Researcher: The starting design is a 68-residue helical minibinder against an AAA family ATPase from Alteromonas, possibly just one domain of it.

Target: MTKRITVLVGPPCSGKSSYLKDFESDFVISSDRIVEILCRQHMLEYHEYFLLPKLHKIRIAHDKIFYKLVQHSKRFQHIVWDLTNLTQESRARIFVHYPGASFTAIQFDTPCGKNEVLKRELLQRNLERSRAQGKYIEESIIKSMVDKYERVNEDEGFSEILKLKVINIANK

Starting design: MSEEEIREEAVEFLEDFDREEKIAVVLIFYSEVYDVDDDELYKILKEKSEEELIELFVKVFKALQKSQ

Co-folded model of the target and the binder:
């Protein structure tokens, strides 16, 4: 049977977790879950994790756990990559892990020449999520992620691309 | 797969992790199989010996295999 990989594409607060609530799959890879646990262990607030240098022991621990989860995932038929996956380069790395698999992209609220509208909406959702779940992300990080957000290109190797529009893009 | 083969695979999975990392891995896998509160589970896990963490991971690793 052909393995199926669903790749979520979108910055934080774009609706990925809500989408997954009713989505049927065998295994979900979530970097965010690892971060939450490591923060609890080290008495860090969620946003403080993202301020750590890349070679910090906590970041290294995340990468070790993440790698093991990716290897473990290969025994399943339907895998979800629940990360931001914003660039073509980051998405291409996923393909390397699953030779011969079928890849579906679920693309959330892509930039459409109105990056400031998308930034504003995500910053508001970030505040709402912080109040509800304690998962605050520094505003500059969200803005940078929107600036880095590369729409999924038909030439990348996905067999299906689903575009989900959550933000009203009507200009005022 | 035999009980001993599942155990060997689970032990091999954990061998690259130190104690803190083992706790994180056990918490991740346990929450995938059982609906438990993270704070309550963490309180329990942080008091476990390394040997106890390995045994708990073997149990949850086996349960995850069966749920598939």
């Amino acid at each position: 049977m052909t393995k199926r990989i669903t790749v979520l594409v979108g910055p934080p607060c774009s609706g990925k977790s809500s989408y997954l609530k009713d989505f049927e799959s065998d295994f979900v890879i979530s970097s965010d879950r690892i971060v939450e646990i490591l923060c609890r262990q080290h008495m860090l607030e969620y946003h403080e994790y993202f301020l750590l240098p890349k070679l910090h022991k906590i970041r290294i621990a995340h990468d070790k756990i993440f790698y093991k989860l990716v290897q473990h995932s290969k025994r399943f038929q339907h895998i979800v990559w629940d990360l931001t996956n914003l660039t073509q380069e980051s998405r291409a790395r996923i393909f390397v892990h699953y030779p011969g698999a079928s890849f579906t992209a679920i693309q959330f609220d892509t930039p459409c020449g109105k990056n400031e509208v998308l930034k504003r909406e995500l910053l508001q959702r970030n505040l709402e999520r912080s109040r509800a779940q304690g998962k605050y992300i520094e505003e500059s990080i969200i803005k940078s992620m929107v600036d880095k957000y590369e729409r999924v290109n038909e030439d990348e190797g996905f067999s299906e691309i689903l575009k989900l529009k959550v933000i009203n893009i009507a200009n005022k | 797969m035999s009980e001993e083969e599942i155990r060997e695979e689970a032990v091999e999975f954990l061998e690259d992790f130190d104690r803190e990392e083992k706790i994180a891995v056990v918490l991740i896998f346990y929450s995938e199989v059982y609906d438990v509160d993270d704070d309550e589970l963490y309180k329990i896990l942080k008091e476990k010996s390394e040997e106890e963490l390995i045994e708990l991971f073997v149990k949850v690793f086996k349960a995850l295999q069966k749920s598939q």

How does it sit?

Modeller: All structures and effects here are computed, and no experiment confirms them. The binder lies across the target helices bearing Arg33 to His42 and Ala61 to Arg75. Its Phe13, Phe17, Val25, Leu27, Ile28 and Phe29 form a hydrophobic face, with salt bridges to target lysines and arginines around it. This design is our first reference, the running best against which each round is compared.

Researcher: What does Phe13Asp do, in the binder's first helix?

Modeller: It is predicted to be damaging. Phe13 rests against target Lys68 and His72. Aspartate still touches both, adding a salt bridge to the lysine and a hydrogen bond to the histidine, while binder Asp16 and Asp38 lose their bridges to target Lys68 and Arg40. The new polar contacts apparently cannot replace a broad aromatic ring.

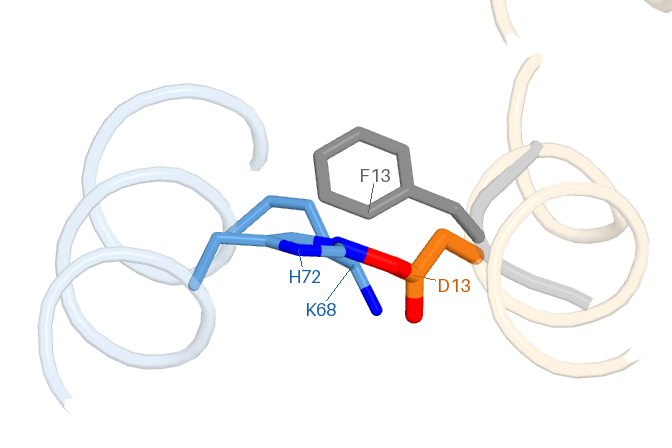
Phe13Asp beside target Lys68 and His72, with the old side chain gray, the new one orange and target residues blue. In every panel, a dashed line is a polar contact in that particular model; the text counts only contacts that most of the models share.

Researcher: And Glu9Gln, in the same helix?

Modeller: That replacement is predicted to be tolerated, and the reference stays. The salt bridge to target Arg75 becomes a hydrogen bond, so a neutral polar partner seems sufficient.

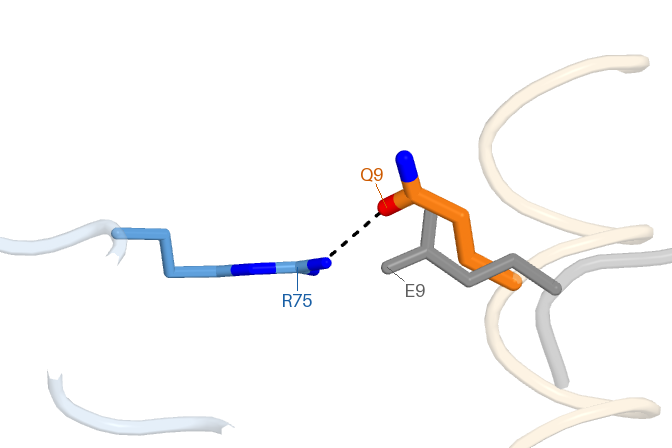
Glu9Gln with target Arg75.

Researcher: What about Ile23Ser with Ala24Tyr, in the second helix?

Modeller: Predicted binding is much weaker. Position 23 only grazes target Gln41, before and after. Ala24 lightly touches target Ile37, Gln41 and Ile65, whereas tyrosine presses against these and Leu38 and hydrogen-bonds to His42. Meanwhile, binder Glu20 loses its backbone hydrogen bond to target Gln41, and binder Ile28 leaves target Ile34. The ring may be too bulky for this space, though the serine could also contribute.

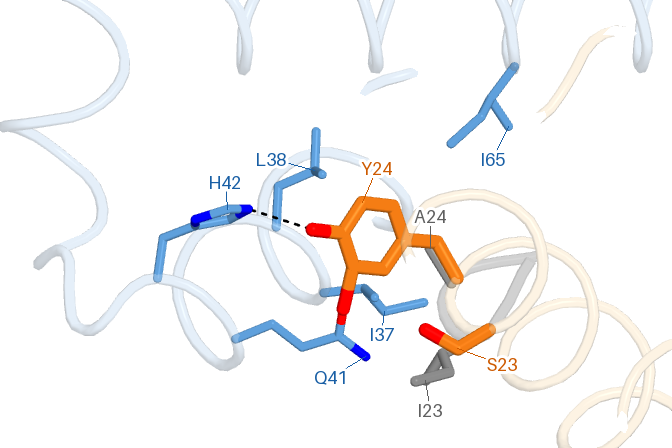
Ala24Tyr and Ile23Ser with target Ile37, Leu38, Gln41, His42 and Ile65.

Researcher: How does Phe13Leu fare?

Modeller: Predicted binding weakens. Leucine keeps the contact with target Lys68 but loses His72. Hydrophobic character alone seems insufficient, perhaps because a flat ring covers the lysine's carbon chain and the histidine together.

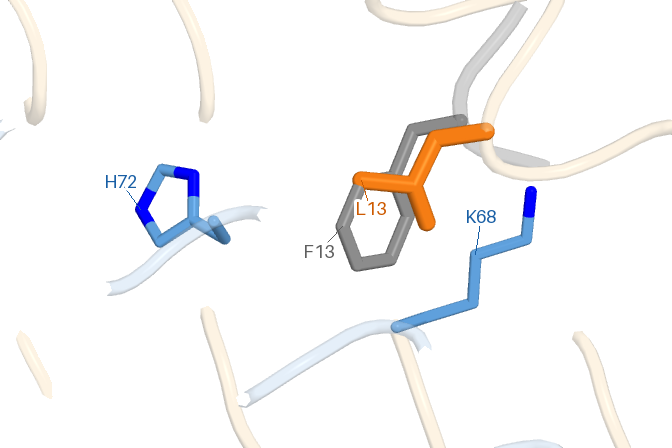
Phe13Leu with target Lys68 and His72.

Researcher: Suppose the second helix takes Glu20Tyr and Ile28Val.

Modeller: The pair is predicted to be damaging. Tyr20 preserves the backbone hydrogen bond to target Gln41. Val28, like isoleucine, contacts target Ile34 and Ile37, and it adds Leu69. These contacts offer no clear explanation, and this round cannot separate the replacements.

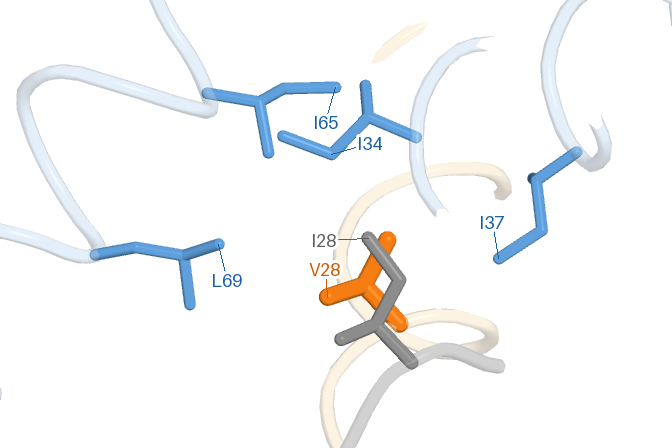
Ile28Val with target Ile34, Ile37, Ile65 and Leu69.

Researcher: What comes of Val25Arg with Gln65Val, in the second and fourth helices?

Modeller: They are predicted to be severely damaging. In the reference, Val25 sits against target Ile65, and binder Gln65 just brushes target Arg75. The variant cannot be placed on the target reliably, so its contacts are unknown. A long, charged arginine at a hydrophobic contact is a plausible cause, but it is not tested alone.

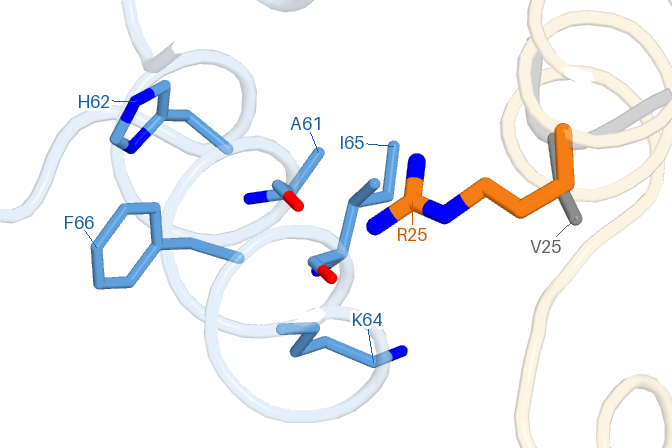
Val25Arg laid onto the earlier design's pose, with target Ala61, His62, Lys64, Ile65 and Phe66.

Researcher: And Glu20Tyr by itself?

Modeller: Predicted binding is essentially unchanged, so we keep the reference. Tyrosine retains the backbone hydrogen bond to target Gln41 and also leans against that residue. Binder Asp16 and Asp38 lose their bridges to target Lys68 and Arg40 at no evident net cost. This points to Ile28Val as the likelier problem in the earlier pair, perhaps because valine fills less space.

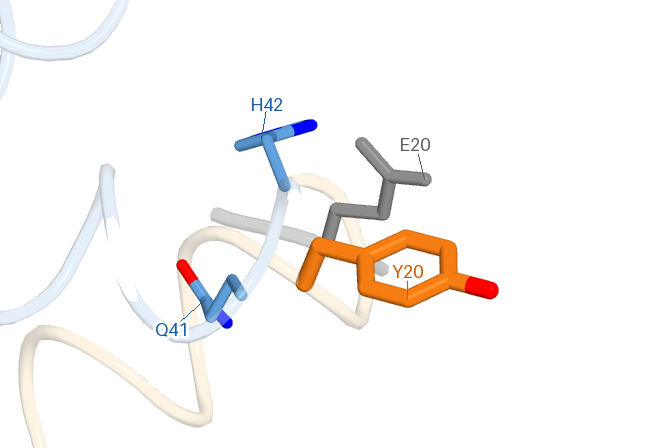
Glu20Tyr with target Gln41 and His42.

Researcher: What happens one position along, with Glu21Pro?

Modeller: Binding is predicted to be weaker. Glu21 contacts target Ala61 and forms a salt bridge with Lys64. Proline loses the bridge and only skims target Gln41, Ala61 and Ile65, although binder Gln65 comes against target Arg75. The looser fit or the missing charge could be responsible.

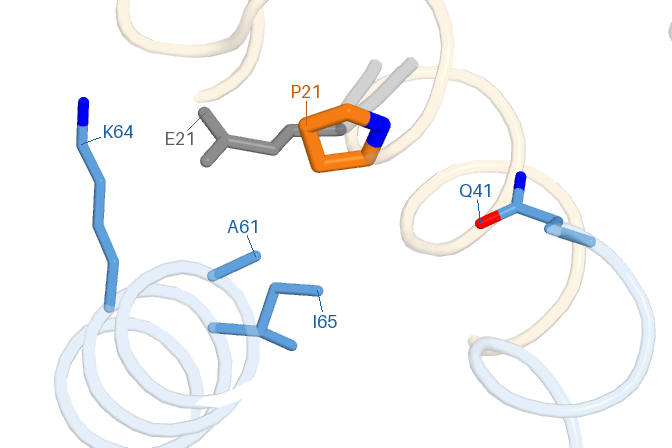
Glu21Pro with target Gln41, Ala61, Lys64 and Ile65.

Researcher: What if Glu21Pro comes with Glu20Asn?

Modeller: Together they are predicted to be tolerated, leaving the reference in place. Asn20 keeps the backbone bond to target Gln41, Pro21 now rests properly against target Ala61, and binder Gln65 hydrogen-bonds to target Arg75. The bridge to target Lys64 is still absent, so it seems dispensable. Asparagine may help the proline settle.

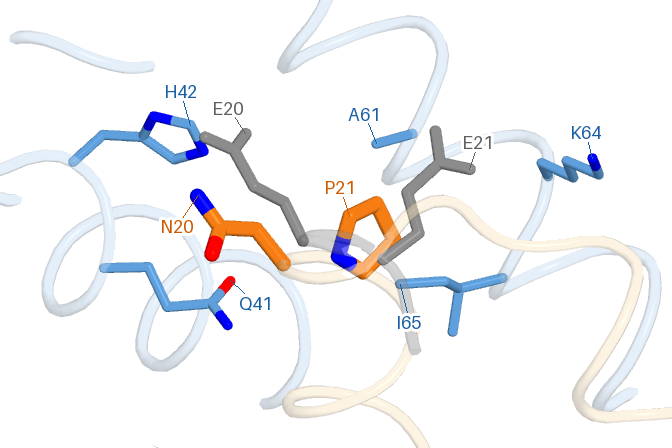
Glu21Pro and Glu20Asn with target Gln41, His42, Ala61, Lys64 and Ile65.

Researcher: And Glu20Pro?

Modeller: It too is predicted to be tolerated, without displacing the reference. The backbone hydrogen bond to target Gln41 survives, although binder Ile28 loses touch with target Ile34. A bond made through the backbone would explain why position 20 accepts such different side chains.

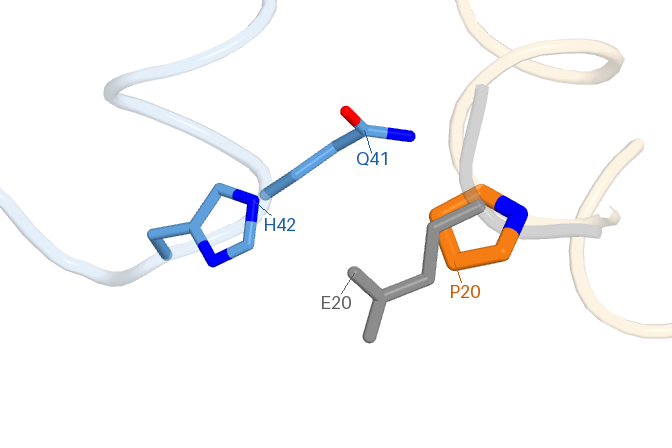
Glu20Pro with target Gln41 and His42.

Researcher: How about Phe13Asn with Asp38Glu, the latter in the third helix?

Modeller: Predicted binding is far weaker. Asn13 loses target His72 and hardly reaches Lys68, which also loses its bridge to binder Asp16. Asp38 bridges target Arg33 and Arg40, but glutamate keeps only Arg33. New contacts elsewhere, including binder Glu32 with target Phe27 and Arg33, do not compensate. Losing the ring probably hurts, as before, but the share due to Glu38 is unknown.

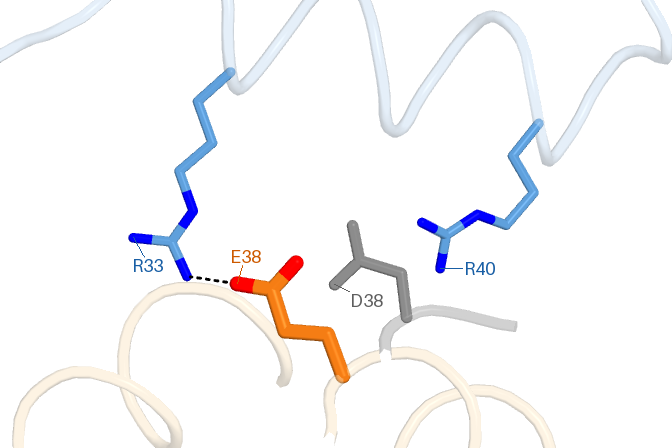
Asp38Glu with target Arg33 and Arg40.

Researcher: What does Phe17Ile do, in the loop after the first helix?

Modeller: The replacement is predicted to be damaging. Phe17 spans target Lys64, Ile65 and Lys68, while isoleucine holds only Lys68. That lysine gains hydrogen bonds to the backbone of binder Phe13 and Glu15 but loses its bridge to Asp16. The smaller, branched side chain seems unable to cover the nonpolar surface formed by the lysine stems and Ile65.

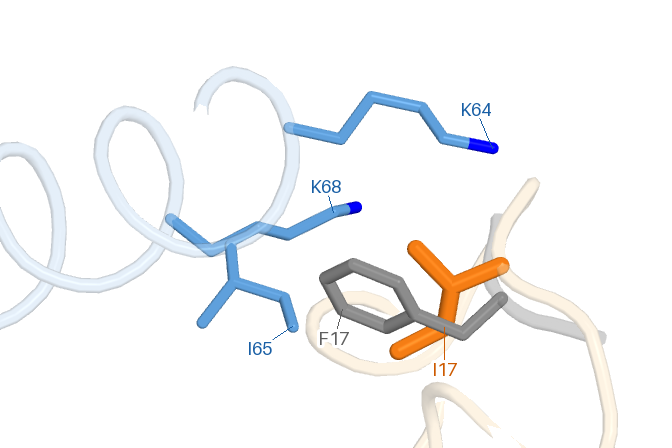
Phe17Ile with target Lys64, Ile65 and Lys68.

Researcher: What about Val25Ile with Leu27Ile, in the second helix?

Modeller: The pair is predicted to be advantageous and becomes the reference. The partners stay the same: target Ile65 for position 25 and target Ile37 for position 27. Binder Asp38 moves away from the like-charged target Glu36, but the Asp16 bridge and the contact of Ile28 with target Ile34 disappear. The contacts do not explain the gain. A snugger hydrophobic fit is possible, and neither replacement can be credited alone.

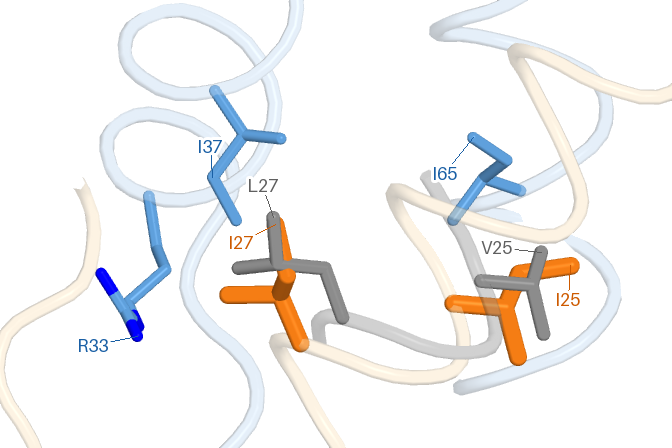
Leu27Ile and Val25Ile with target Arg33, Ile37 and Ile65.

Researcher: On that background, what does Phe13Ile do?

Modeller: Predicted binding is weaker than for the new reference. Like leucine, isoleucine keeps target Lys68 and loses His72, again suggesting that the ring's shape and reach matter.

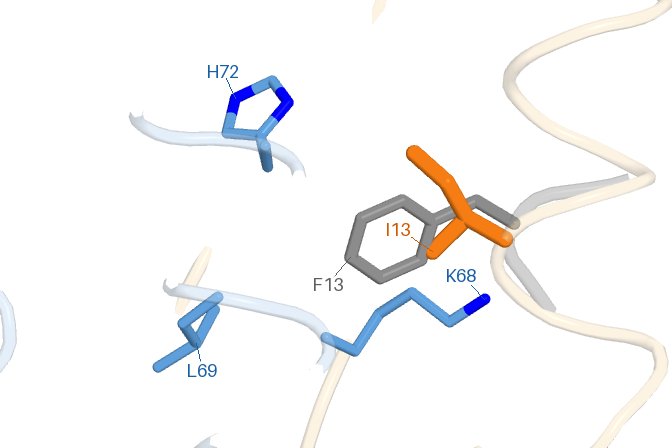
Phe13Ile with target Lys68, Leu69 and His72.

Researcher: And Ile27Glu?

Modeller: It is predicted to be tolerated, and the reference keeps Ile27. Glutamate still lies against target Ile37 and adds a salt bridge to Arg40. This position seems to border both nonpolar and charged surface, so either chemistry can find a partner.

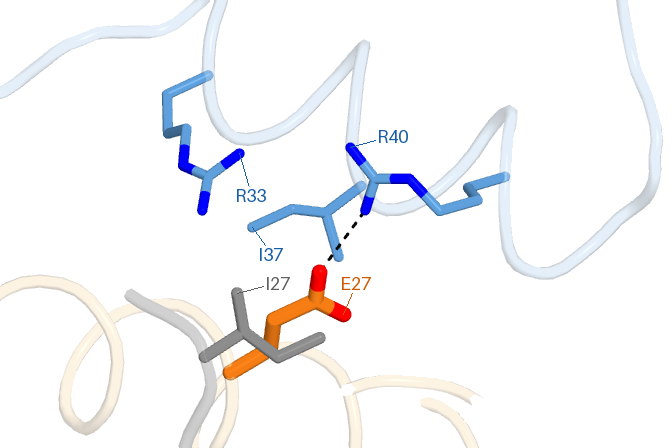
Ile27Glu with target Arg33, Ile37 and Arg40.

Researcher: How does Phe17Ser compare?

Modeller: It weakens predicted binding. Serine gives up target Lys64 and Ile65 and only brushes Lys68. Hydrogen bonds appear from the binder's Phe13 backbone to target Lys68 and from binder Glu20 to target His42, but they apparently cannot make up for the surface the ring covered.

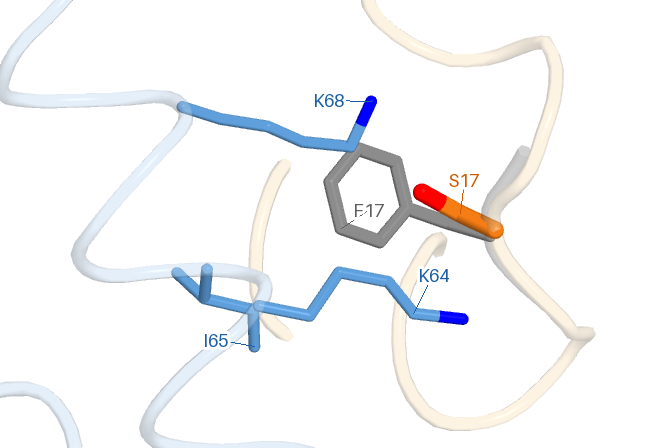
Phe17Ser with target Lys64, Ile65 and Lys68.

Researcher: What follows from Glu12His, in the first helix, with Ile25Met?

Modeller: This combination is predicted to be damaging. Position 12 has only a glancing contact with target Lys68 either way. Methionine extends beyond target Ile65 to Lys68 and Leu69, while binder Phe17 loses Ile65. The longer chain may crowd that ring, though an effect of the histidine cannot be excluded.

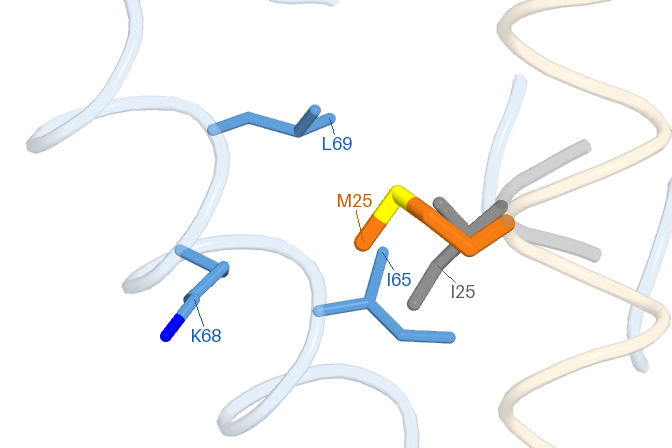
Ile25Met with target Ile65, Lys68 and Leu69.

Researcher: And Ile25Leu with Ile28Thr?

Modeller: Predicted binding becomes much weaker. Leu25 still meets target Ile65, but Thr28 exchanges target Ile37 for Ile65, and binder Leu64 comes against target His72. A smaller, polar side chain probably suits this hydrophobic patch poorly, in line with the suspicion about Val28. Leucine's different branching may also matter.

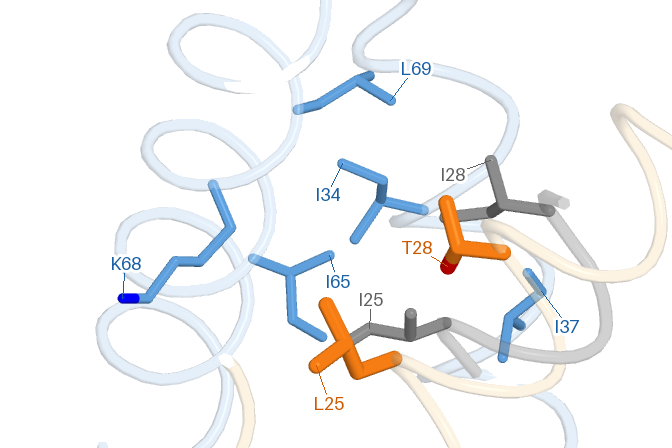
Ile28Thr and Ile25Leu with target Ile34, Ile37, Ile65, Lys68 and Leu69.

Researcher: What does Glu32Met do, in the second helix?

Modeller: It is predicted to be advantageous and is carried into the reference. Glu32 has no consistent target partner, whereas methionine settles against Phe27 on a target strand. Binder Phe29 also gains that ring, and binder Asp39 comes against target Arg40, although Asp38 is again near target Glu36. A flexible, nonpolar side chain plausibly extends the hydrophobic interface onto the aromatic residue.

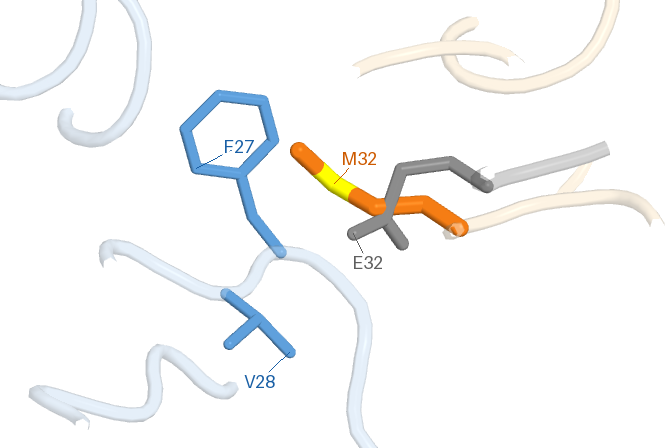
Glu32Met with target Phe27 and Val28.

Researcher: Which design is best overall?

Modeller: The one carrying Val25Ile, Leu27Ile and Glu32Met. Its predicted binding is much stronger than that of the starting design, and its modelled interface is confident.

Final design: MSEEEIREEAVEFLEDFDREEKIAIVIIFYSMVYDVDDDELYKILKEKSEEELIELFVKVFKALQKSQ

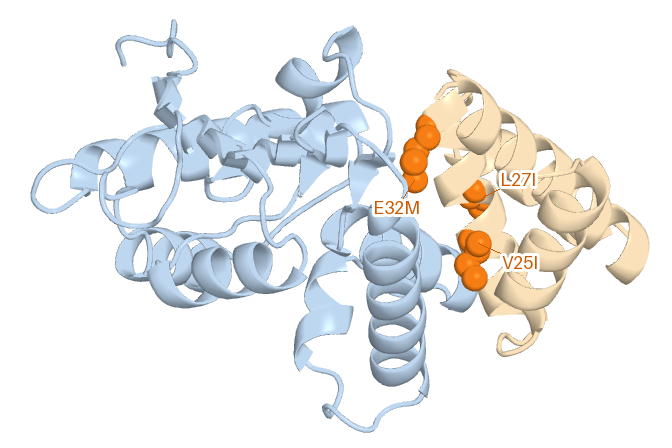
The whole final complex, with the target pale blue, the binder pale orange and side chains that differ from the start as orange spheres.

Researcher: So what does this target want from a binder?

Modeller: The predictions favor a continuous hydrophobic face with aromatic support. They favor keeping binder Phe13 over target Lys68 and His72, and Phe17 over target Lys64, Ile65 and Lys68, since every replacement tried at either position lowers predicted binding. The preferred second helix has Ile25 against target Ile65, Ile28 against target Ile37 and Leu69, and Met32 against target Phe27, though the evidence for positions 25 and 28 comes from paired replacements. Binder Phe29 and Phe61 also contact the target but are never varied.

The polar edge appears more forgiving. Binder position 9 accepts glutamine, position 20 accepts varied side chains while keeping its backbone bond, and position 27 takes isoleucine or glutamate. The predictions argue against proline at 21 on its own and, less directly, against bulk at 24, long or charged side chains at 25, and smaller or polar ones at 28. Above all, they disfavor trading close hydrophobic or aromatic packing for extra polar contacts.